# Antibody Fv replacements against a Synechocystis putative carboxymethylenebutenolidase

Target, putative carboxymethylenebutenolidase from Synechocystis sp.: MTVDIKTTLVTIPNQNLQIAGYLAEPVAVGQYPVVIVIQEIFGVNSHIRDVTERVAKEGYVAIAPAIYQRQAPGFEEGYTPEGIEAGRKLKDQTSSAEILSDLEATIAYAQTLPNVKPEEVGLIGFCFGGWIVYLGASLPTVKATASFYGAGIPHWAPGTAEPPITYTDKIQGTLYAFFGLEDTSIPMADTEQIEQALTKYQVNHKIFRYPGADHGFFCDQRASYNAEAAADAWQKVKQLFQTELK

Starting Fv: VH: QVQLVQSGAEVKKPGSSVKVSCKASGYTFTSYYINWVRQAPGQGLEWMGGIIPIFGTANYAQKFQGRVTITADKSTSTAYMELSSLRSEDTAVYYCARDKYDFWSGYSGMDVWGQGTTVTVSS VL: QSVLTQPPSASGTPGQRVTISCSGSSSNIGSDTVNWYQQLPGTAPKLLIYDNNQRPSGVPDRFSGSKSGTSASLAISGLQSEDEADYYCAAWDDSLSGVVFGGGIKLTVL

Computed backbone of the complex, before any changes:
């Protein structure tokens, strides 16, 4: 059962940085867990705002921080070849340490809101955001993580940082990872390495692999949308957050 | 084996249009950007545009904007380039070429080329 | 004219080292990687160098690429008669939102 929501553009302080954020929250008086929604390479665009609203409609305070605030304030692109190239270049300019710091700042900001339950933090992210939320799951306050088609988790990080898979031993919450079997940017071997790492360090987890689904299968604004995979994955996300965020 | 196989040569009159096909095999069609590049007789390579089937979007060189349409059919693993209002200057060999362009890696070069399609525009 | 500038021709003798230049701008070579293509007469171009200096499988190590600022170079050491071809540099251009090529350089092996 979905609830009425309101949306607000907010500013998330992190030391000297002012991070733009898209906030969606239930209108009804109450205390709600917080879910941080993490962008793809395209900034907080219409798809990420839609997901932020969908999460809020399930009874959460949802917030999407602008990951590219240092590199390109106000960056937002669609799925054109130009947008893909611009977003990819910005991804390569990020820093894992800055991303973790900005996630911590976003959690701290959310905890100042009067309608947020303290200590009840979830993450959901897509593509680059799937990579980011896997890394962010290492933060001790994170209880639930939904990582969608996160490329490069075993092998890639910006600069000289270690890939997110090396942080797996620090994950204390539950992590669900979602992959399409047709996604060549994330080979089957990568998904197996992730599963092996989660198992090795005894992280509570599930891996969902969708036959016929390609990268970006959750996004209904582009050609890769797979309605059956997206519907099933959304049910798993709702279940994860209902179970782990109280 | 990774292959791009193009449709056969065409002879066209000025003012008409041509649609060249590029059938892909041996790899996951949707993950790769398909470029269209032409080469007039005795001339260099000229990029016309491309499409990334996973997003379903195309971009075009400014010179061809309004005359070229690039599409992809995922069910047949085939890309198409249609050039309208043909002129004698459009006489060229037209190539499709795969670039491993995905959201993550970016452009890595056009690593697989079709055999080329000769289009001759004459009255 | 072409967005990337290459000399129209070059020549060398078997066994020599030849360097082929490509000049661009901050919107292309200065901000993106350079690729090189070899085109033998009557054939489709073939990728020779990608990501400034990487060789695809099957390309001999006598071919090497480099980039400095807004310029790139292709070097061919141990020149062989089968290296006689046209060579093109290419890069993504941010201001044009597309791929740009050099005008091509005809390499003659004497």

Numbering is sequential along each chain, not by an antibody scheme. Binder residues carry HC (heavy chain) or LC (light chain), and all others belong to the target. All structures and binding outcomes here were computed, not measured.

The site combined a helix spanning Pro81 to Lys91 with neighbouring loops. In the starting model, HC Trp104 lay against Lys91, Phe128, Ala151 and Trp156, and HC Phe55 against Phe42, Tyr79, Ile84 and Arg222. CDR-H1 hydrogen-bonded to Thr184 and Asp214, while LC Asp32 and LC Asp94 formed salt bridges with Lys89. Each mutant was built on and compared with the template, meaning the best design up to that point.

## HC F55M/W104D

For the HC F55M/W104D mutant, predicted binding was far worse than for the starting template. Both original rings had rested on largely nonpolar surfaces. Methionine lacks a flat aromatic face, and aspartate is costly to bury, so either could have contributed. The mutant could not be placed reliably on the target and was dropped.

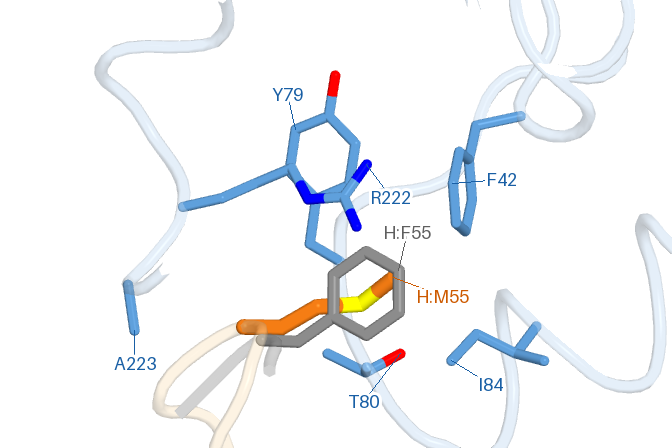
HC F55M near target Phe42, Tyr79, Ile84 and Arg222, with the old side chain gray, the new one orange and target residues blue. The close-ups each come from a single predicted structure, whose polar contacts are dashed; the text goes by what most predictions agree on, which may be fewer bonds.

## HC T30M/A58V/Y101M/G106Q

With HC T30M/A58V/Y101M/G106Q in place, modelled binding was far weaker, and the template stayed. HC Thr30 had hydrogen-bonded to Asp214, a role methionine suits poorly. HC Ala58 had grazed Pro81, and HC Gly106 had grazed Glu85 and Arg88, so larger residues may have crowded the helix. HC Tyr101 had no stable contact. Without a dependable mutant structure, the cause remained open.

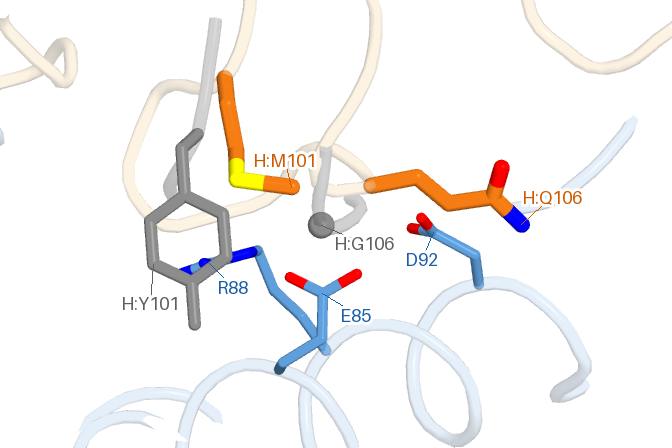
HC G106Q/Y101M near target Glu85, Arg88 and Asp92, with the old binder overlaid on the new pose.

## HC Y27G/T30S/Y101T/Y107W

HC Y27G/T30S/Y101T/Y107W pushed predicted binding sharply upward, and this mutant became the template. HC Ser30 kept the hydrogen bond to Asp214. HC positions 27 and 101 made no lasting target contact before or after, and HC Trp107 only brushed Glu85 and Arg88, whereas the tyrosine had packed against Glu85.

Elsewhere, HC Asp102 gained a hydrogen bond to Ser185, and the HC Ile54 backbone gained one to Ser224. HC Thr57 traded its bond to the Tyr79 backbone for packing against Thr80. The loops may have settled into a better fit, but no single replacement could be credited.

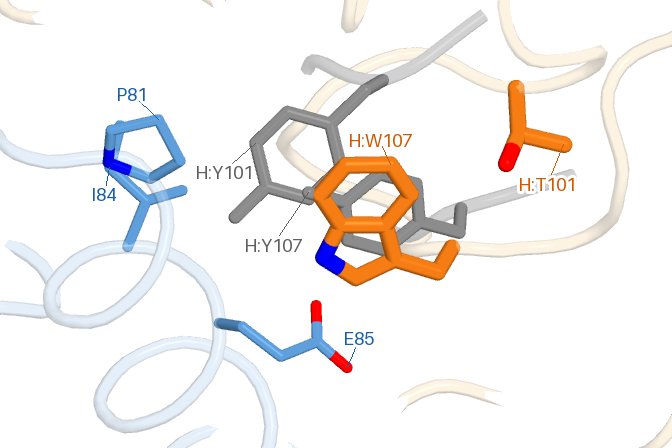
HC Y107W/Y101T with target Pro81, Ile84 and Glu85.

## HC I54Y/G56V/D102L and LC W92N

HC I54Y/G56V/D102L with LC W92N lost heavily to the template in predicted binding and was discarded. HC Ile54 had fitted against Asp214, His215 and Ser224, with HC Gly56 just reaching Ala223, so added bulk may have disrupted that fit. Leucine could not supply the side-chain bond of HC Asp102 to Ser185, and LC W92N removed a ring that had lain against Glu82 and Glu85. No trustworthy pose emerged to distinguish these possibilities.

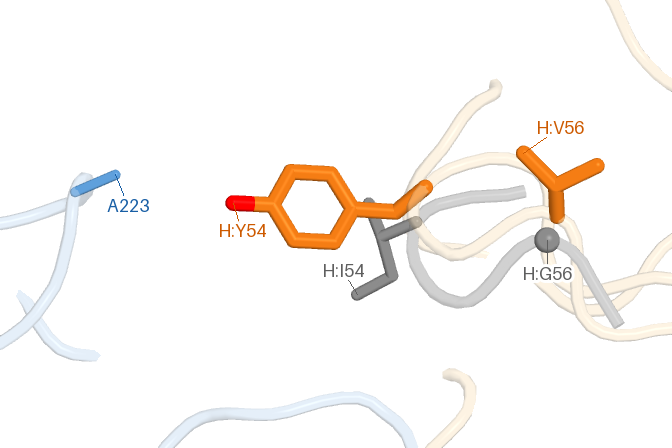
HC I54Y/G56V near target Ala223, with the old binder overlaid on the new pose.

## HC T57N/W107Y

Swapping in HC T57N/W107Y gave a weaker predicted binder, so the template was kept. HC Asn57 retained the contact with Thr80 and added Tyr79. HC Tyr107 only skimmed Glu85, losing the tryptophan's faint contact with Arg88. These small shifts did not clearly explain the decline.

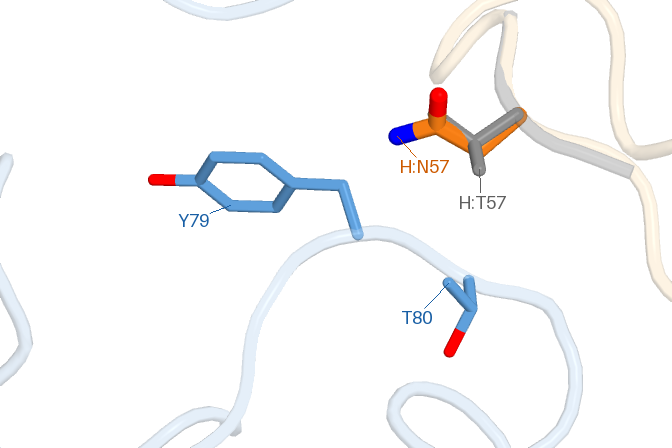
HC T57N beside target Tyr79 and Thr80.

## HC Y33E/D102L/W104Y

HC Y33E/D102L/W104Y left the template as by far the better predicted binder. The replacements altered the packing of HC Tyr33 against Pro81, the hydrogen-bonding group of HC Asp102 at Ser185, and the large ring of HC Trp104. The resulting pose was too uncertain to interpret. Both mutants carrying HC D102L fared badly, which suggested a need for a polar residue there without isolating it.

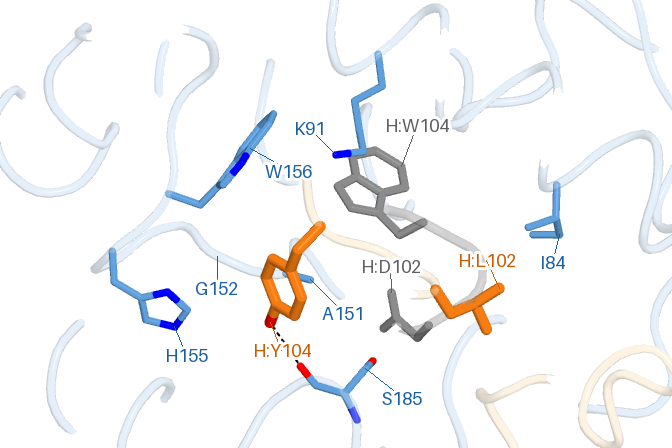
HC W104Y/D102L near target Lys91, Ala151, Trp156 and Ser185, with the old binder overlaid on the new pose.

## HC G27D/S31N/W107Y and LC V99Y

For the mutant combining HC G27D/S31N/W107Y with LC V99Y, computed binding was better, and it became the template. HC Ser31 had hydrogen-bonded to Thr184, and the longer asparagine reached Ser185 as well. The restored HC Tyr107 packed against Pro81 and Glu85 and bonded to the Pro81 backbone, replacing the tryptophan's glancing contacts. Neither HC position 27 nor LC position 99 steadily touched the target.

The new hydrogen bonds plausibly helped. However, HC Tyr107 had not made its bond alongside HC T57N, so its fit appeared to depend on context.

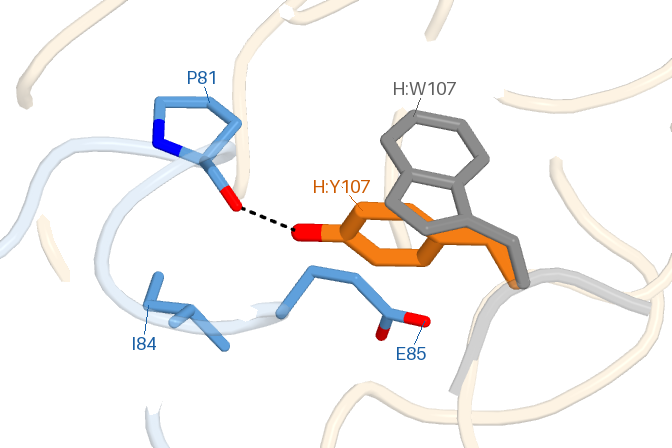
HC W107Y beside target Pro81, Ile84 and Glu85.

## HC D27G/D102E

With HC D27G/D102E in place, predicted binding was slightly weaker, and the template stood. HC position 27 remained out of steady contact. HC Glu102 hydrogen-bonded to Thr184 and merely packed against Ser185, the aspartate's former partner. HC Asn31 also lost its bond to Ser185, and HC Ile54 its packing against Asp214. The extra methylene probably disturbed a polar network better matched to aspartate.

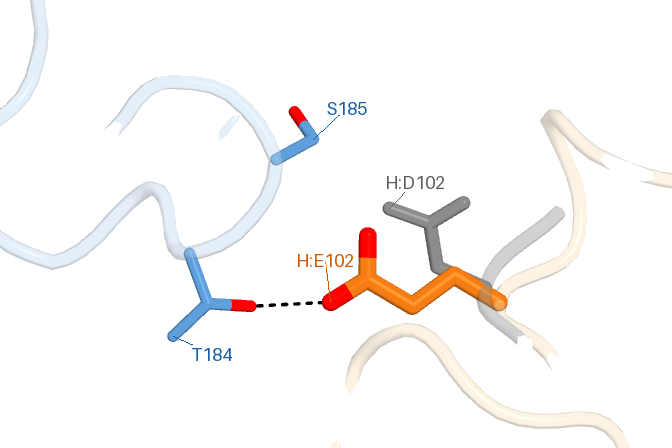
HC D102E beside target Thr184 and Ser185.

## HC D27G/K100R/S105T

HC D27G/K100R/S105T moved predicted binding essentially nowhere, leaving the template unchanged. HC positions 27 and 100 had no persistent target contact, and HC Thr105 grazed Arg88 as serine had. A salt bridge appeared between HC Lys74 and Asp214, along with packing of HC Ile54 against Ser224 and HC Phe103 against Ile41, but these brought no net benefit.

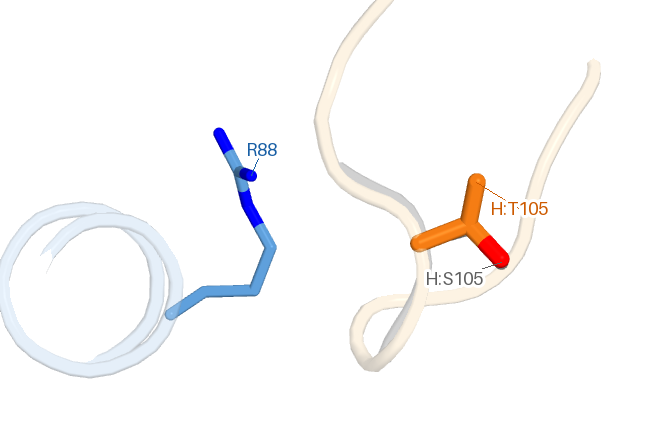
HC S105T beside target Arg88.

## HC D27G/S105T

HC D27G/S105T was a narrow winner in predicted binding and became the template. HC Gly27 made no stable contact, and HC position 105 still only brushed Arg88, so the contacts did not explain the gain. This mutant differed from the preceding one only in keeping HC Lys100, hinting at a small preference for lysine over arginine.

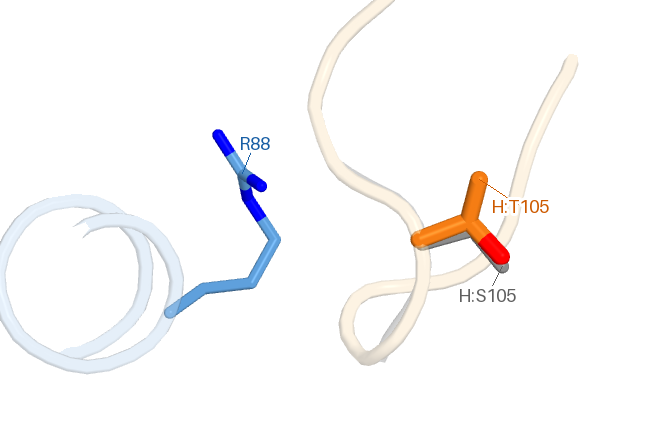
HC S105T shown with target Arg88.

## HC T28R/W104Y/T105S

After HC T28R/W104Y/T105S was swapped in, the Fv was predicted to bind much like the template, which was retained. HC Arg28 packed against Thr184 as threonine had, and HC Ser105 stayed marginally in touch with Arg88. HC Tyr104 kept the backbone hydrogen bond to Lys91 and packing against Lys91, Cys127 and Ala151, gaining Ile41 but losing Phe128 and Trp156.

HC Lys74 gained a bond to the Ala223 backbone, while HC Ile54 lost its His215 contact and a bond to Ser224. A smaller aromatic ring seemed tolerable in this combination.

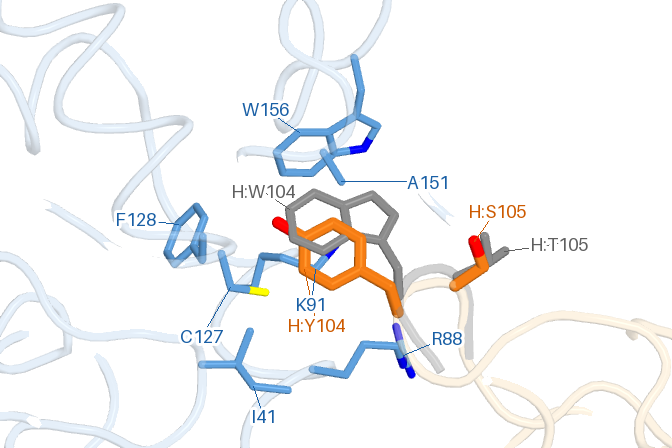
HC W104Y/T105S among target Ile41, Arg88, Lys91, Cys127, Phe128, Ala151 and Trp156.

## HC T28Y/T57V/W104E

Against HC T28Y/T57V/W104E, the template remained the better predicted binder. HC Tyr28 and HC Val57 preserved packing against Thr184 and Thr80, respectively. HC Glu104 kept the backbone bond to Lys91 and added a hydrogen bond to Ser185, but the tryptophan's packing disappeared, as did the bond from HC Asp102 to Ser185. Contacts around Asp214, Ala223 and Ser224 also shifted. Putting a carboxylate at a largely nonpolar pocket was a likely, though not isolated, cause.

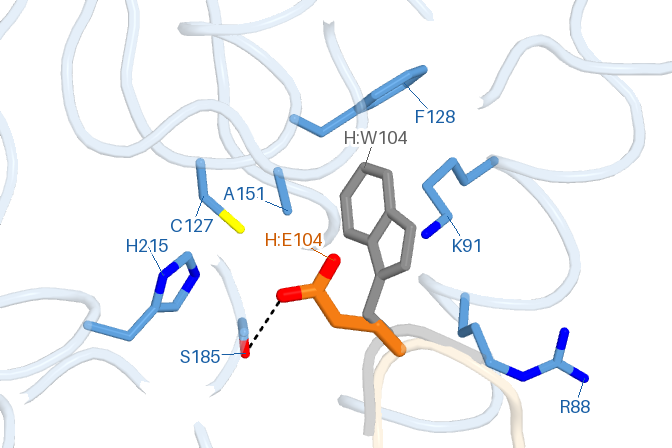
HC W104E among target Lys91, Cys127, Phe128, Ala151 and Ser185.

## HC K100R/W104Y

For the HC K100R/W104Y mutant, modelled binding was worse, and neither replacement was kept. HC position 100 again made no steady contact. HC Tyr104 held most of the pocket contacts and added Ile41, but missed Trp156. HC Ile54 lost a bond to Ser224, and HC Thr57 exchanged Thr80 packing for a bond to the Tyr79 backbone. Tyrosine had been tolerated earlier, so any cost of the smaller ring probably depended on the accompanying replacements.

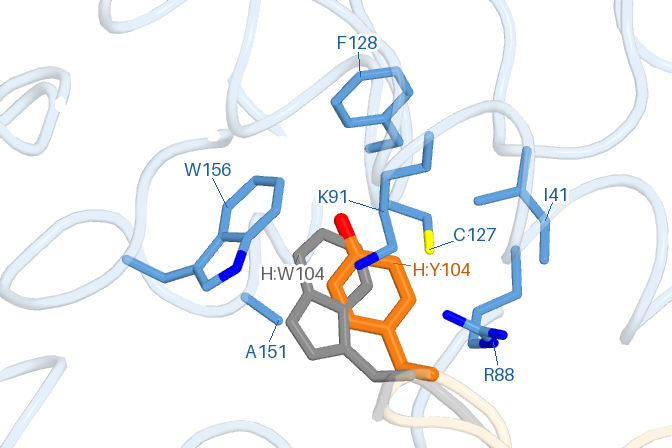
HC W104Y among target Ile41, Lys91, Cys127, Phe128, Ala151 and Trp156.

## HC T105S and LC D51E

With HC T105S and LC D51E in place, predicted binding was about the same, and the template stayed. HC position 105 lightly touched Arg88 with either side chain, and LC position 51 had no stable target contact with either acid. Both were conservative changes outside the core of the interface.

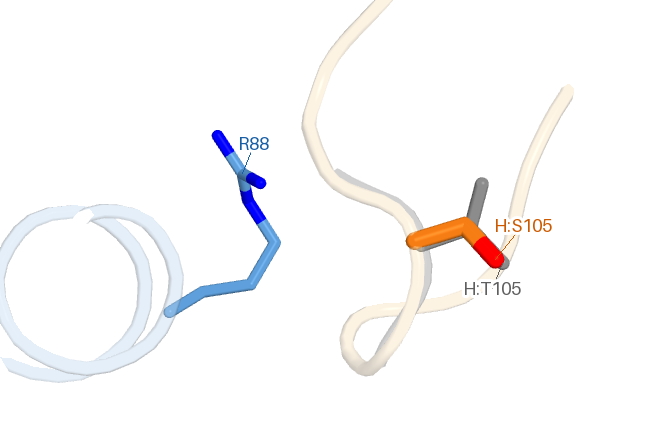
HC T105S beside target Arg88.

## Final design and what the predictions favored

The best design overall came from the HC D27G/S105T step: VH: QVQLVQSGAEVKKPGSSVKVSCKASGGTFSNYYINWVRQAPGQGLEWMGGIIPIFGTANYAQKFQGRVTITADKSTSTAYMELSSLRSEDTAVYYCARDKTDFWTGYSGMDVWGQGTTVTVSS VL: QSVLTQPPSASGTPGQRVTISCSGSSSNIGSDTVNWYQQLPGTAPKLLIYDNNQRPSGVPDRFSGSKSGTSASLAISGLQSEDEADYYCAAWDDSLSGYVFGGGIKLTVL

Relative to the start, it carried HC Y27G/T30S/S31N/Y101T/S105T and LC V99Y. Its predicted binding was far better, and its interface was modelled with confidence.

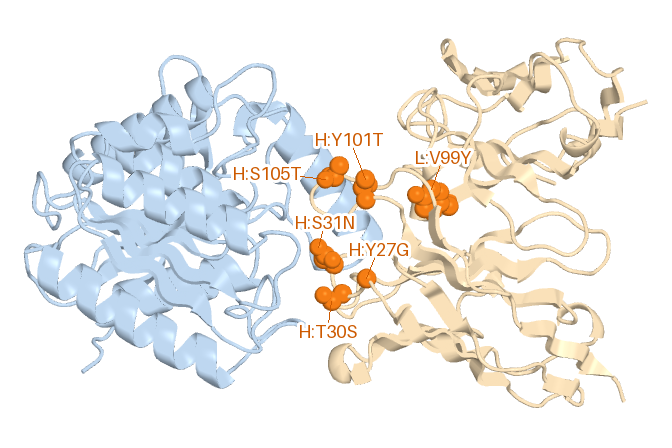
The final complex, with the target pale blue, the binder pale orange and side chains that differ from the start as orange spheres.

The predictions favored an aromatic core: HC Trp104 against Lys91, Cys127, Phe128, Ala151 and Trp156, HC Phe55 against Phe42 and Tyr79, and the never-varied HC Phe103 against Ile41 and His215. Along the helix, HC Tyr33, HC Tyr107 and LC Trp92 supplied further rings, while LC Asp32 and LC Asp94 paired with Lys89.

Around that core, the models favored short hydrogen-bonding side chains: HC Ser30 for Asp214, HC Asn31 for Thr184 and Ser185, and HC Asp102 for Ser185. They also favored keeping HC Ile54 and HC Gly56, where the CDR-H2 backbone met Ala223 and Ser224.

The changes to avoid, all inferred from combined replacements, were an acid at HC position 104, loss of the ring at HC position 55, nonpolar residues at HC positions 30 and 102, and extra bulk at HC positions 54, 56 and 106.